The target was a DUF3757 domain-containing protein from Pseudomonas.

Target sequence: MRVLSTALLALFMSGTALAATCPEPKDIKEASTQSTEDGFSGYHYTSADGKWKGFAPNADDKGTKEVQLASLKFVNSQEGSTSTICRYTDAKGGGLSLSSKK

Starting nanobody, numbered sequentially along its chain: QGQLVESGGGLVQPGGSLRLSCADAGDTFSSDYMAWYRQAPGKERELVARISPDGSTLYADFVKGRFTISRDNAKSTLYLQMNSLKPEDTAMYYCARISIGGRGWFEIYWGQGTRVTVSA

In silico complex, binder last:
């Protein structure tokens, strides 16, 4: 029944977001239009909760997207002094980095 | 990744000059784009200048030839020479390292900033 669930609920509350920092690929959204970031053309990406943001420059000068979200997989994360970085790669080797301030 | 440490900010009169420096303790300086950004009170952070690994430069329109970005890869140091300073140049100036690892991982690393105040 739910006796195990009561203990699991307590673990849910105690084992909270401290362990799960990077967004799952399914929760990452691509901006609907291309933009320019510091002289690079590409797309902005945001997690569903708005906490994580990133930019992927286009793969070529023809506007080809670097990232295909449908095949995105998590690679690693890195703790920096001011932010945490989450890294992802799609099936064709395109990459995305998302960051959030500490 | 290494820390970025800016220096050279200060108080200067209009028309004066300052030279900002940014030391990068990391070991990828020579392969990264480097940039200076600034943020005035109440405004969003904006690009001032960017320099590629091969030395190609990009300047914001408001610079209008007054600032020169340069890099010394042997010393892992980025510079911004600022001449003909105006009160509107008053801001916190940030060094940034822009890493583009393997085409995919566009990452920006920020320094803590150095303050520039231009007032009579």
């Amino acid at each position: 029944m739910r006796v195990l669930s009561t203990a699991l609920l307590a673990l849910f509350m105690s084992g909270t977001a401290l362990a799960a920092t990077c967004p799952e690929p399914k929760d990452i959204k691509e901006a609907s239009t291309q933009s320019t970031e510091d002289g690079f053309s590409g797309y902005h990406y945001t997690s569903a909760d708005g906490k994580w943001k990133g930019f992927a420059p286009n793969a070529d000068d023809k506007g080809t997207k670097e990232v295909q979200l449908a095949s995105l997989k998590f690679v690693n994360s890195q703790e920096g002094s001011t932010s945490t970085i989450c890294r992802y790669t799609d099936a064709k080797g395109g990459g995305l980095s998302l960051s959030s301030k500490k | 990744q290494g820390q970025l440490v800016e220096s050279g900010g200060g108080l200067v009169q209009p028309g004066g000059s300052l030279r900002l420096s940014c030391a990068d303790a990391g070991d990828t300086f020579s392969s990264d784009y480097m940039a200076w950004y600034r943020q005035a009170p109440g405004k969003e952070r904006e690009l001032v200048a960017r320099i590629s690994p091969d030395g190609s430069t990009l300047y914001a329109d408001f610079v209008k030839g007054r600032f020169t970005i340069s890099r010394d890869n042997a010393k892992s140091t980025l510079y911004l020479q600022m001449n003909s300073l105006k009160p509107e140049d008053t801001a916190m100036y940030y060094c940034a390292r822009i890493s583009i690892g393997g085409r995919g991982w566009f990452e920006i690393y920020w320094g803590q900033g150095t303050r520039v105040t231009v007032s009579a």

All structures, and all verdicts on whether binding rose, fell or held steady, were computed rather than measured.

## Design 1

F106H/E107L/I108V was predicted to bind far worse than the starting nanobody, its parent. In the parent's CDR3, F106 lay against target F40, F55 and P57, while E107 formed a salt bridge with target R87 and a hydrogen bond with target S97. Binder I108 only grazed target D38. The variant could not be placed reliably, plausibly because histidine was too polar for the hydrophobic patch and leucine could not replace the carboxylate.

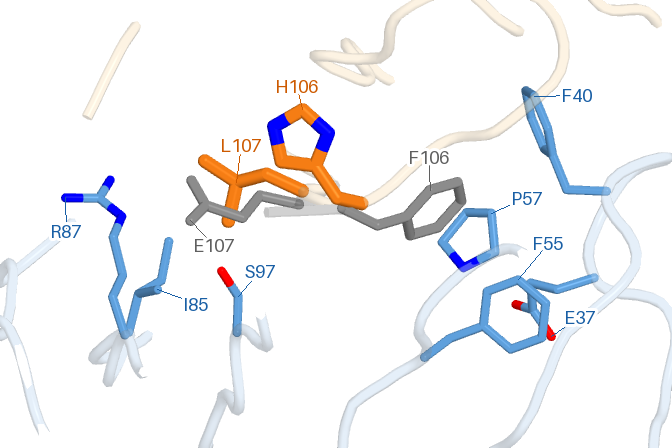
F106H/E107L laid onto the parent's pose near target F40, F55, P57, R87 and S97, with old side chains gray, new ones orange and target residues blue. Here and below, any dashes link polar atoms that lie close in one sampled model; some don't hold up in repeat predictions, and the text doesn't count them.

## Design 2

S56N/R103Y left predicted binding about the same and was not kept. Binder position 56, in CDR2, had no steady target contact with either residue. In CDR3, R103 had only brushed target E66, whereas Y103 rested on target T89 and shared a backbone hydrogen bond with target G95. These added contacts brought no evident gain.

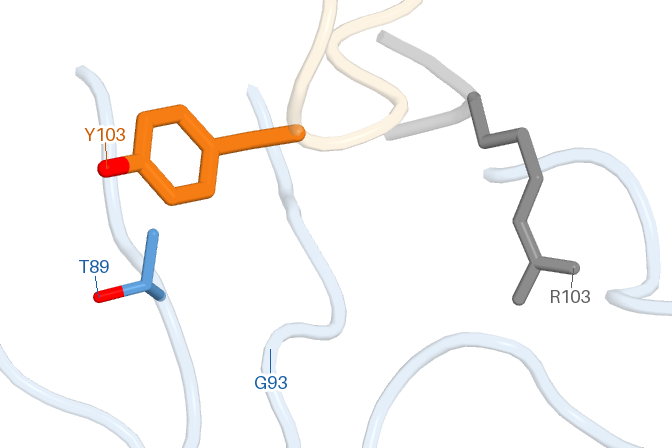
R103Y near target T89 and G93, with the parent laid onto the new pose.

## Design 3

The calculation strongly disfavored Y33P/F106W. Binder Y33, in CDR1, and F106 had both leaned on target F40, and no dependable pose emerged without them. Proline removes an aromatic ring and constrains the backbone, while tryptophan may have been too large for the phenylalanine's site. Either could have caused the loss.

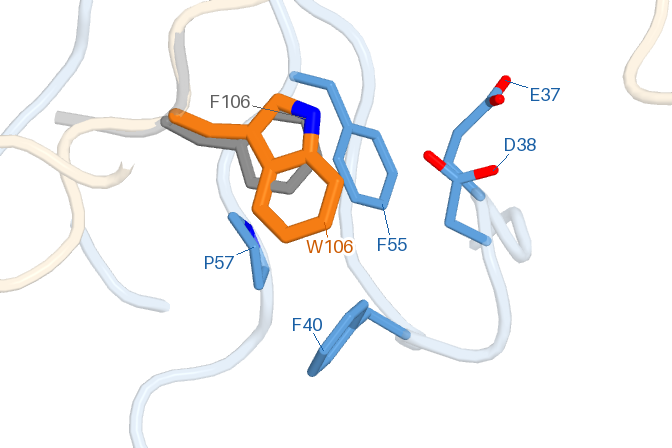
F106W with target E37, D38, F40, F55 and P57.

## Design 4

For Y33L/G104T/F106L, the predicted effect was strongly negative. Leucines replaced both aromatic rings beside target F40, and threonine added a branched side chain where CDR3 skimmed target E66 and G95. The new binding geometry was uncertain. Hydrophobicity alone may not substitute for flat rings, although the lost glycine offered another explanation.

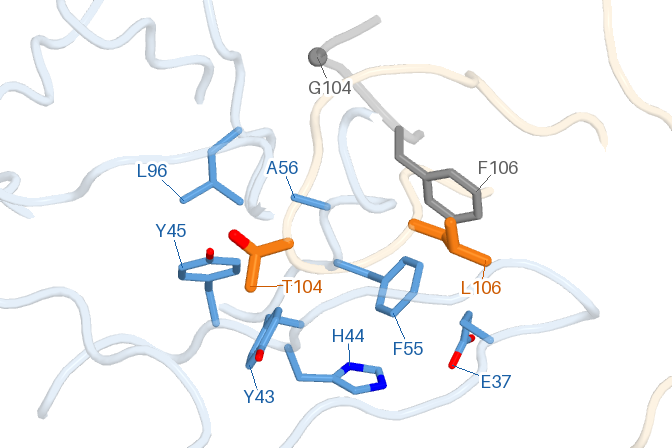
G104T/F106L laid onto the parent's pose, with target residues including E37, Y45, F55 and L96.

## Design 5

S31T/G102E/R103S was neither favored nor disfavored, so the parent stayed. Binder positions 31, in CDR1, and 102, in CDR3, had no lasting target contact before or after. Binder S103 made the backbone hydrogen bond to target G95 also seen with tyrosine, suggesting that this bond required no particular side chain.

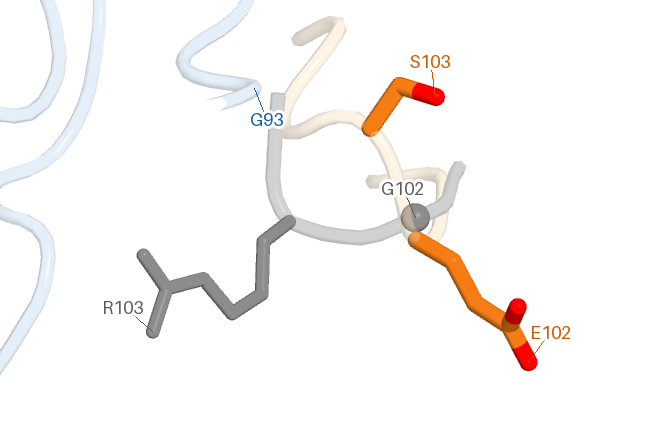
G102E/R103S near target G93, with the parent laid onto the new pose.

## Design 6

F106I/E107W was predicted to diminish binding sharply. Isoleucine removed the ring that had met target F40, F55 and P57, and tryptophan put a bulky neutral group where glutamate had paired with target R87. With no trustworthy pose to inspect, poorer matching of shape and charge was a reasonable inference.

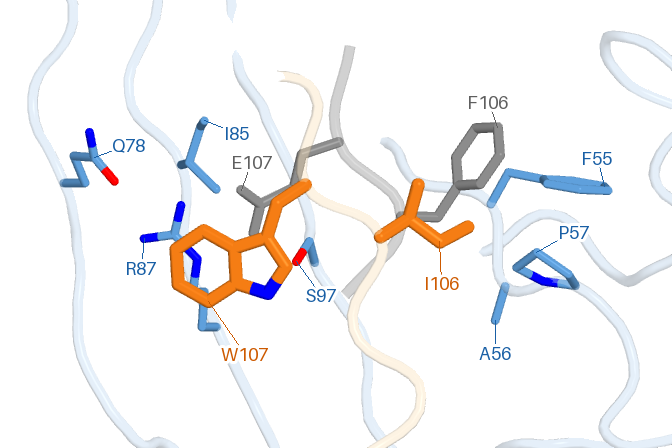
F106I/E107W with target residues including F55, P57, I85, R87 and S97.

## Design 7

I98V/R103S/G104K, all in CDR3, was predicted to bind worse, and its position on the target was unresolved. Binder I98 had made no steady contact, and R103S had been tolerated in design 5. Suspicion therefore fell on G104K, since glycine permits backbone shapes that lysine resists, but this replacement was not tested alone.

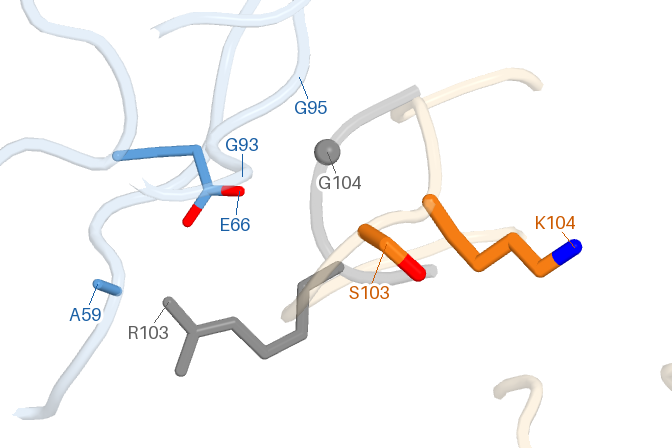
R103S/G104K with target A59, E66, G93 and G95.

## Design 8

The predicted effect of L58I/G102R was neutral, and neither replacement was carried forward. At CDR2 position 58, leucine and isoleucine both made only glancing contact with target D38 and G39. Binder position 102 again found no stable partner, which probably explained its tolerance of either charge.

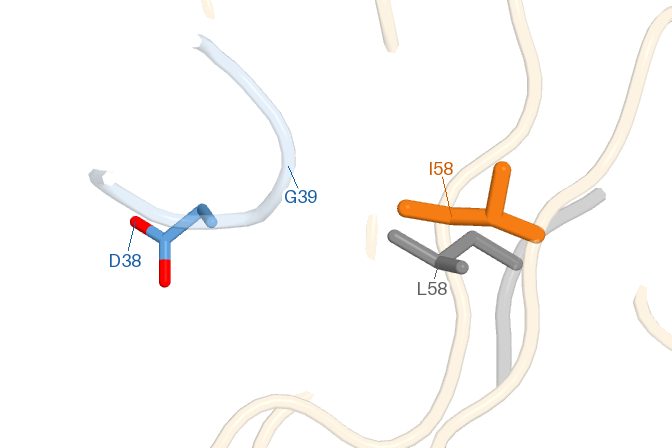
L58I beside target D38 and G39.

## Design 9

R50N/L58W was disfavored by the calculation. In the parent's CDR2, R50 had hydrogen-bonded to the backbone of target D38 and lain against target F40. Asparagine may have been too short to do both, and tryptophan may have crowded the target's D38–G39 loop. The modelled complex was too uncertain to distinguish these possibilities.

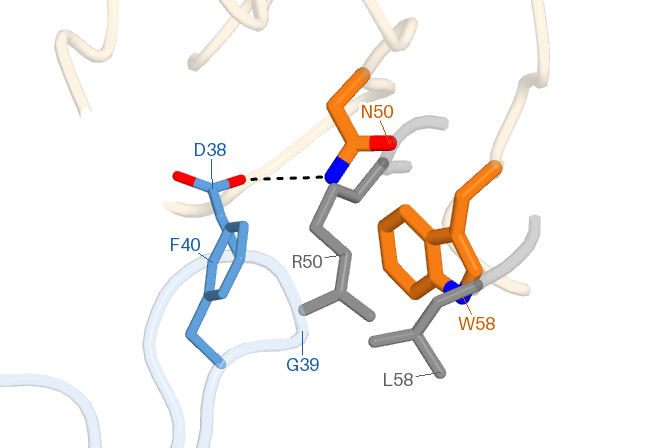
R50N/L58W with target D38, G39 and F40.

## Design 10

With R50K/G104Q/F106G, the nanobody was predicted to bind much worse, and no convincing pose was found. Lysine kept the charge of binder R50 but lacked its flat, hydrogen-bonding guanidinium group. CDR3 also lost a flexible glycine at 104 and the entire side chain at 106. Uncovering target F40, F55 and P57 probably contributed, though the effects were inseparable.

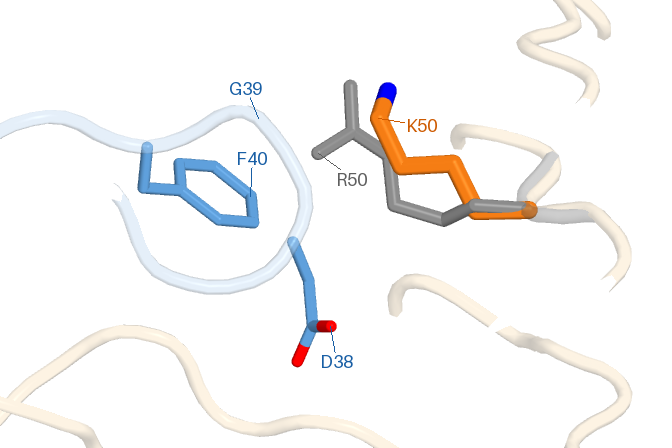
R50K laid onto the parent's pose beside target D38, G39 and F40.

## Design 11

S56N/S99D/I108K was predicted to boost binding and became the new parent. Where binder I108 had scarcely reached target D38, K108 lay against it and formed salt bridges with both target E37 and D38. Binder R50 and I98 also gained packing against that aspartate.

Binder positions 56 and 99 had no steady target contact before or after. A positive charge beside two acidic residues was thus the likeliest source of the gain, although an indirect contribution from the other replacements remained possible.

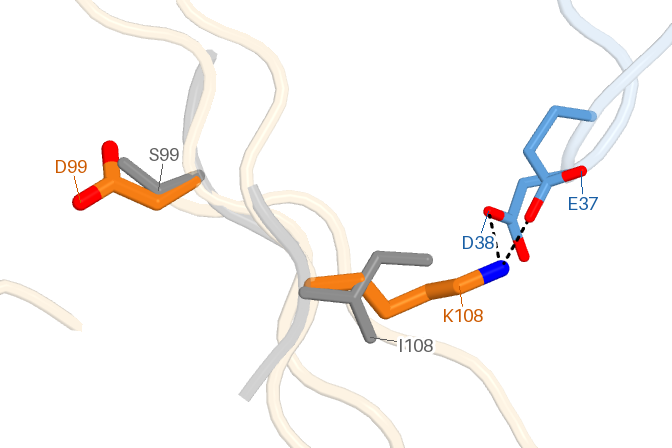
S99D/I108K with target E37 and D38.

## Design 12

Against this new parent, R50N/G104A had a strongly negative predicted effect. Binder R50 had engaged target D38 and F40, while G104 lightly touched target P57, E66 and G95. The variant had no well-defined placement. Every design altering either position had now fared worse, suggesting a need for arginine's reach and glycine's compactness, though neither was changed alone.

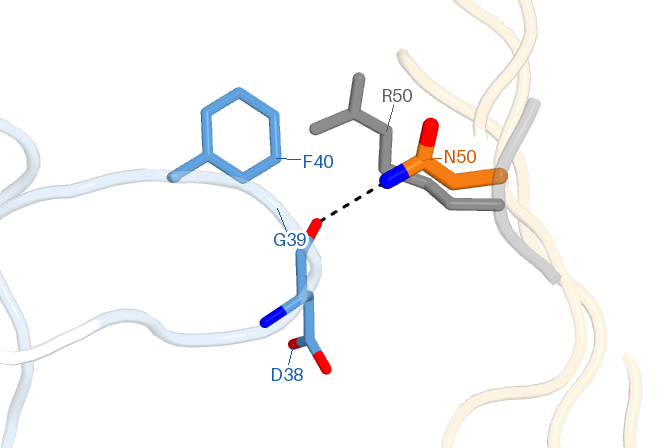
R50N beside target D38, G39 and F40.

## Design 13

A35F/R103K was predicted to diminish binding. In CDR1, A35 had hardly touched target D38, whereas F35 pressed against target D38 and F40. Binder K103 kept the backbone bond to target G95 but lost the contact with target T89 that R103 made in this parent.

Elsewhere, binder R50 traded packing on target D38 for contacts with G39, binder E107 gained packing on target R87, and binder Y109 lost target I85. The larger phenylalanine may have shifted an interface that already fitted.

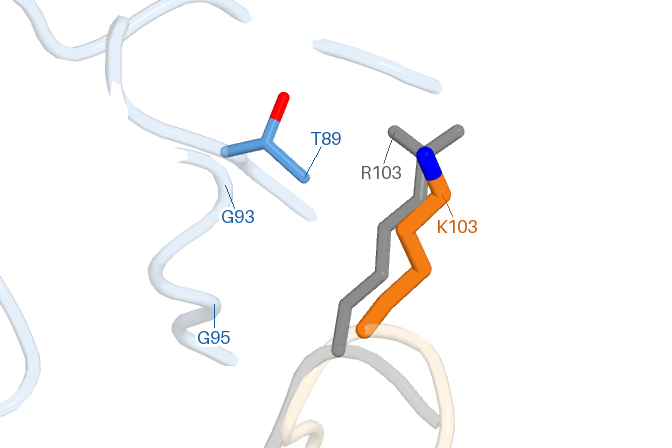
R103K with target T89, G93 and G95.

## Design 14

The calculation favored D32S/R103Y, which became the parent. CDR1 position 32 had no steady target contact in either form, and binder Y103 retained arginine's contacts with target T89 and G95. The additions lay elsewhere: framework Y37 hydrogen-bonded to the backbone of target D38, and binder K108 settled against target E37.

Local contacts did not explain the improvement. Since R103Y had been part of a neutral result in design 2, the gain could have reflected D32S, the changed parent, or the combination.

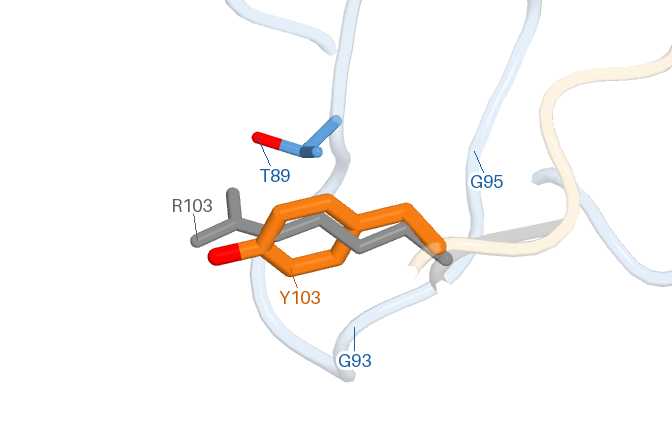
R103Y with target T89, G93 and G95.

## Design 15

S31T/L58I/W105F was predicted to bind worse. In CDR3, W105 had spanned target V75, R87, T89, G95 and L96 and hydrogen-bonded to the backbone of target Y88. Phenylalanine kept most of this packing and touched Y88, but lost V75 and the hydrogen bond. Binder Y103 also lost target T89, and I58 met target G39 more loosely than leucine had. Because S31T and L58I had been tolerated earlier, the missing indole was the likeliest cause.

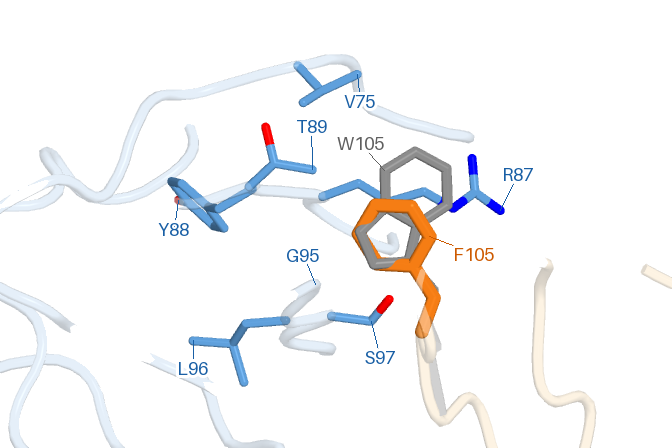
W105F with target residues including V75, R87, Y88, T89 and L96.

## Design 16

The predicted effect of Y33F/W105M was negative, and the parent was retained. Binder F33 still lay against target F40. Binder M105 kept target R87, G95 and L96 but lost V75, T89 and the bond to Y88. The contacts gained in design 14 also disappeared. Methionine, like phenylalanine, lacks tryptophan's breadth and ring NH, which could explain both results, though a role for the Y33 hydroxyl was not excluded.

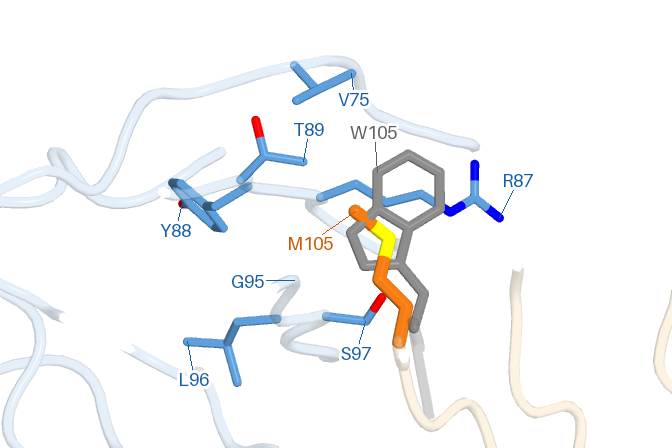
W105M with target residues including V75, R87, Y88, G95 and L96.

## What the predictions favored

The best overall was design 14, carrying D32S/S56N/S99D/R103Y/I108K. It was predicted to bind far better than the start, with moderate confidence in its modelled interface.

Final sequence: QGQLVESGGGLVQPGGSLRLSCADAGDTFSSSYMAWYRQAPGKERELVARISPDGNTLYADFVKGRFTISRDNAKSTLYLQMNSLKPEDTAMYYCARIDIGGYGWFEKYWGQGTRVTVSA

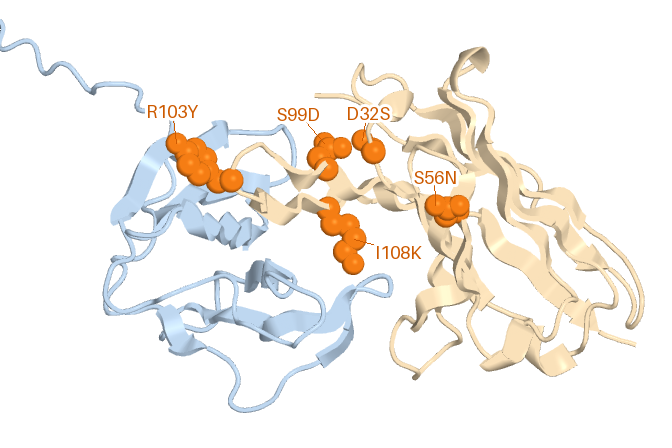
The final complex, with the target pale blue, the binder pale orange and side chains that differ from the start as orange spheres.

The predictions favored a CDR3 that combined aromatic packing with matched charges. Tryptophan at 105 covered the target surface around V75, R87 and L96 and bonded to the Y88 backbone, while phenylalanine at 106 met target F40, F55 and P57. Glutamate at 107 paired with target R87, and lysine at 108 with target E37 and D38. Tyrosines at 103 and 109 rested on target T89 and I85, respectively.

Outside CDR3, the favored designs kept an aromatic ring at 33 against target F40 and surrounded target D38 with binder Y37, L47 and R50. Binder positions 31, 56 and 102 tolerated the replacements tried.

The calculations disfavored designs that shrank binder W105, replaced F106, E107 or R50, gave G104 a side chain, or added bulk at 35 or 58. These replacements always came with others, so each warning remained an inference. Overall, the predictions favored preserving the aromatic core and its polar partners while offering a positive side chain to the target's acidic pair.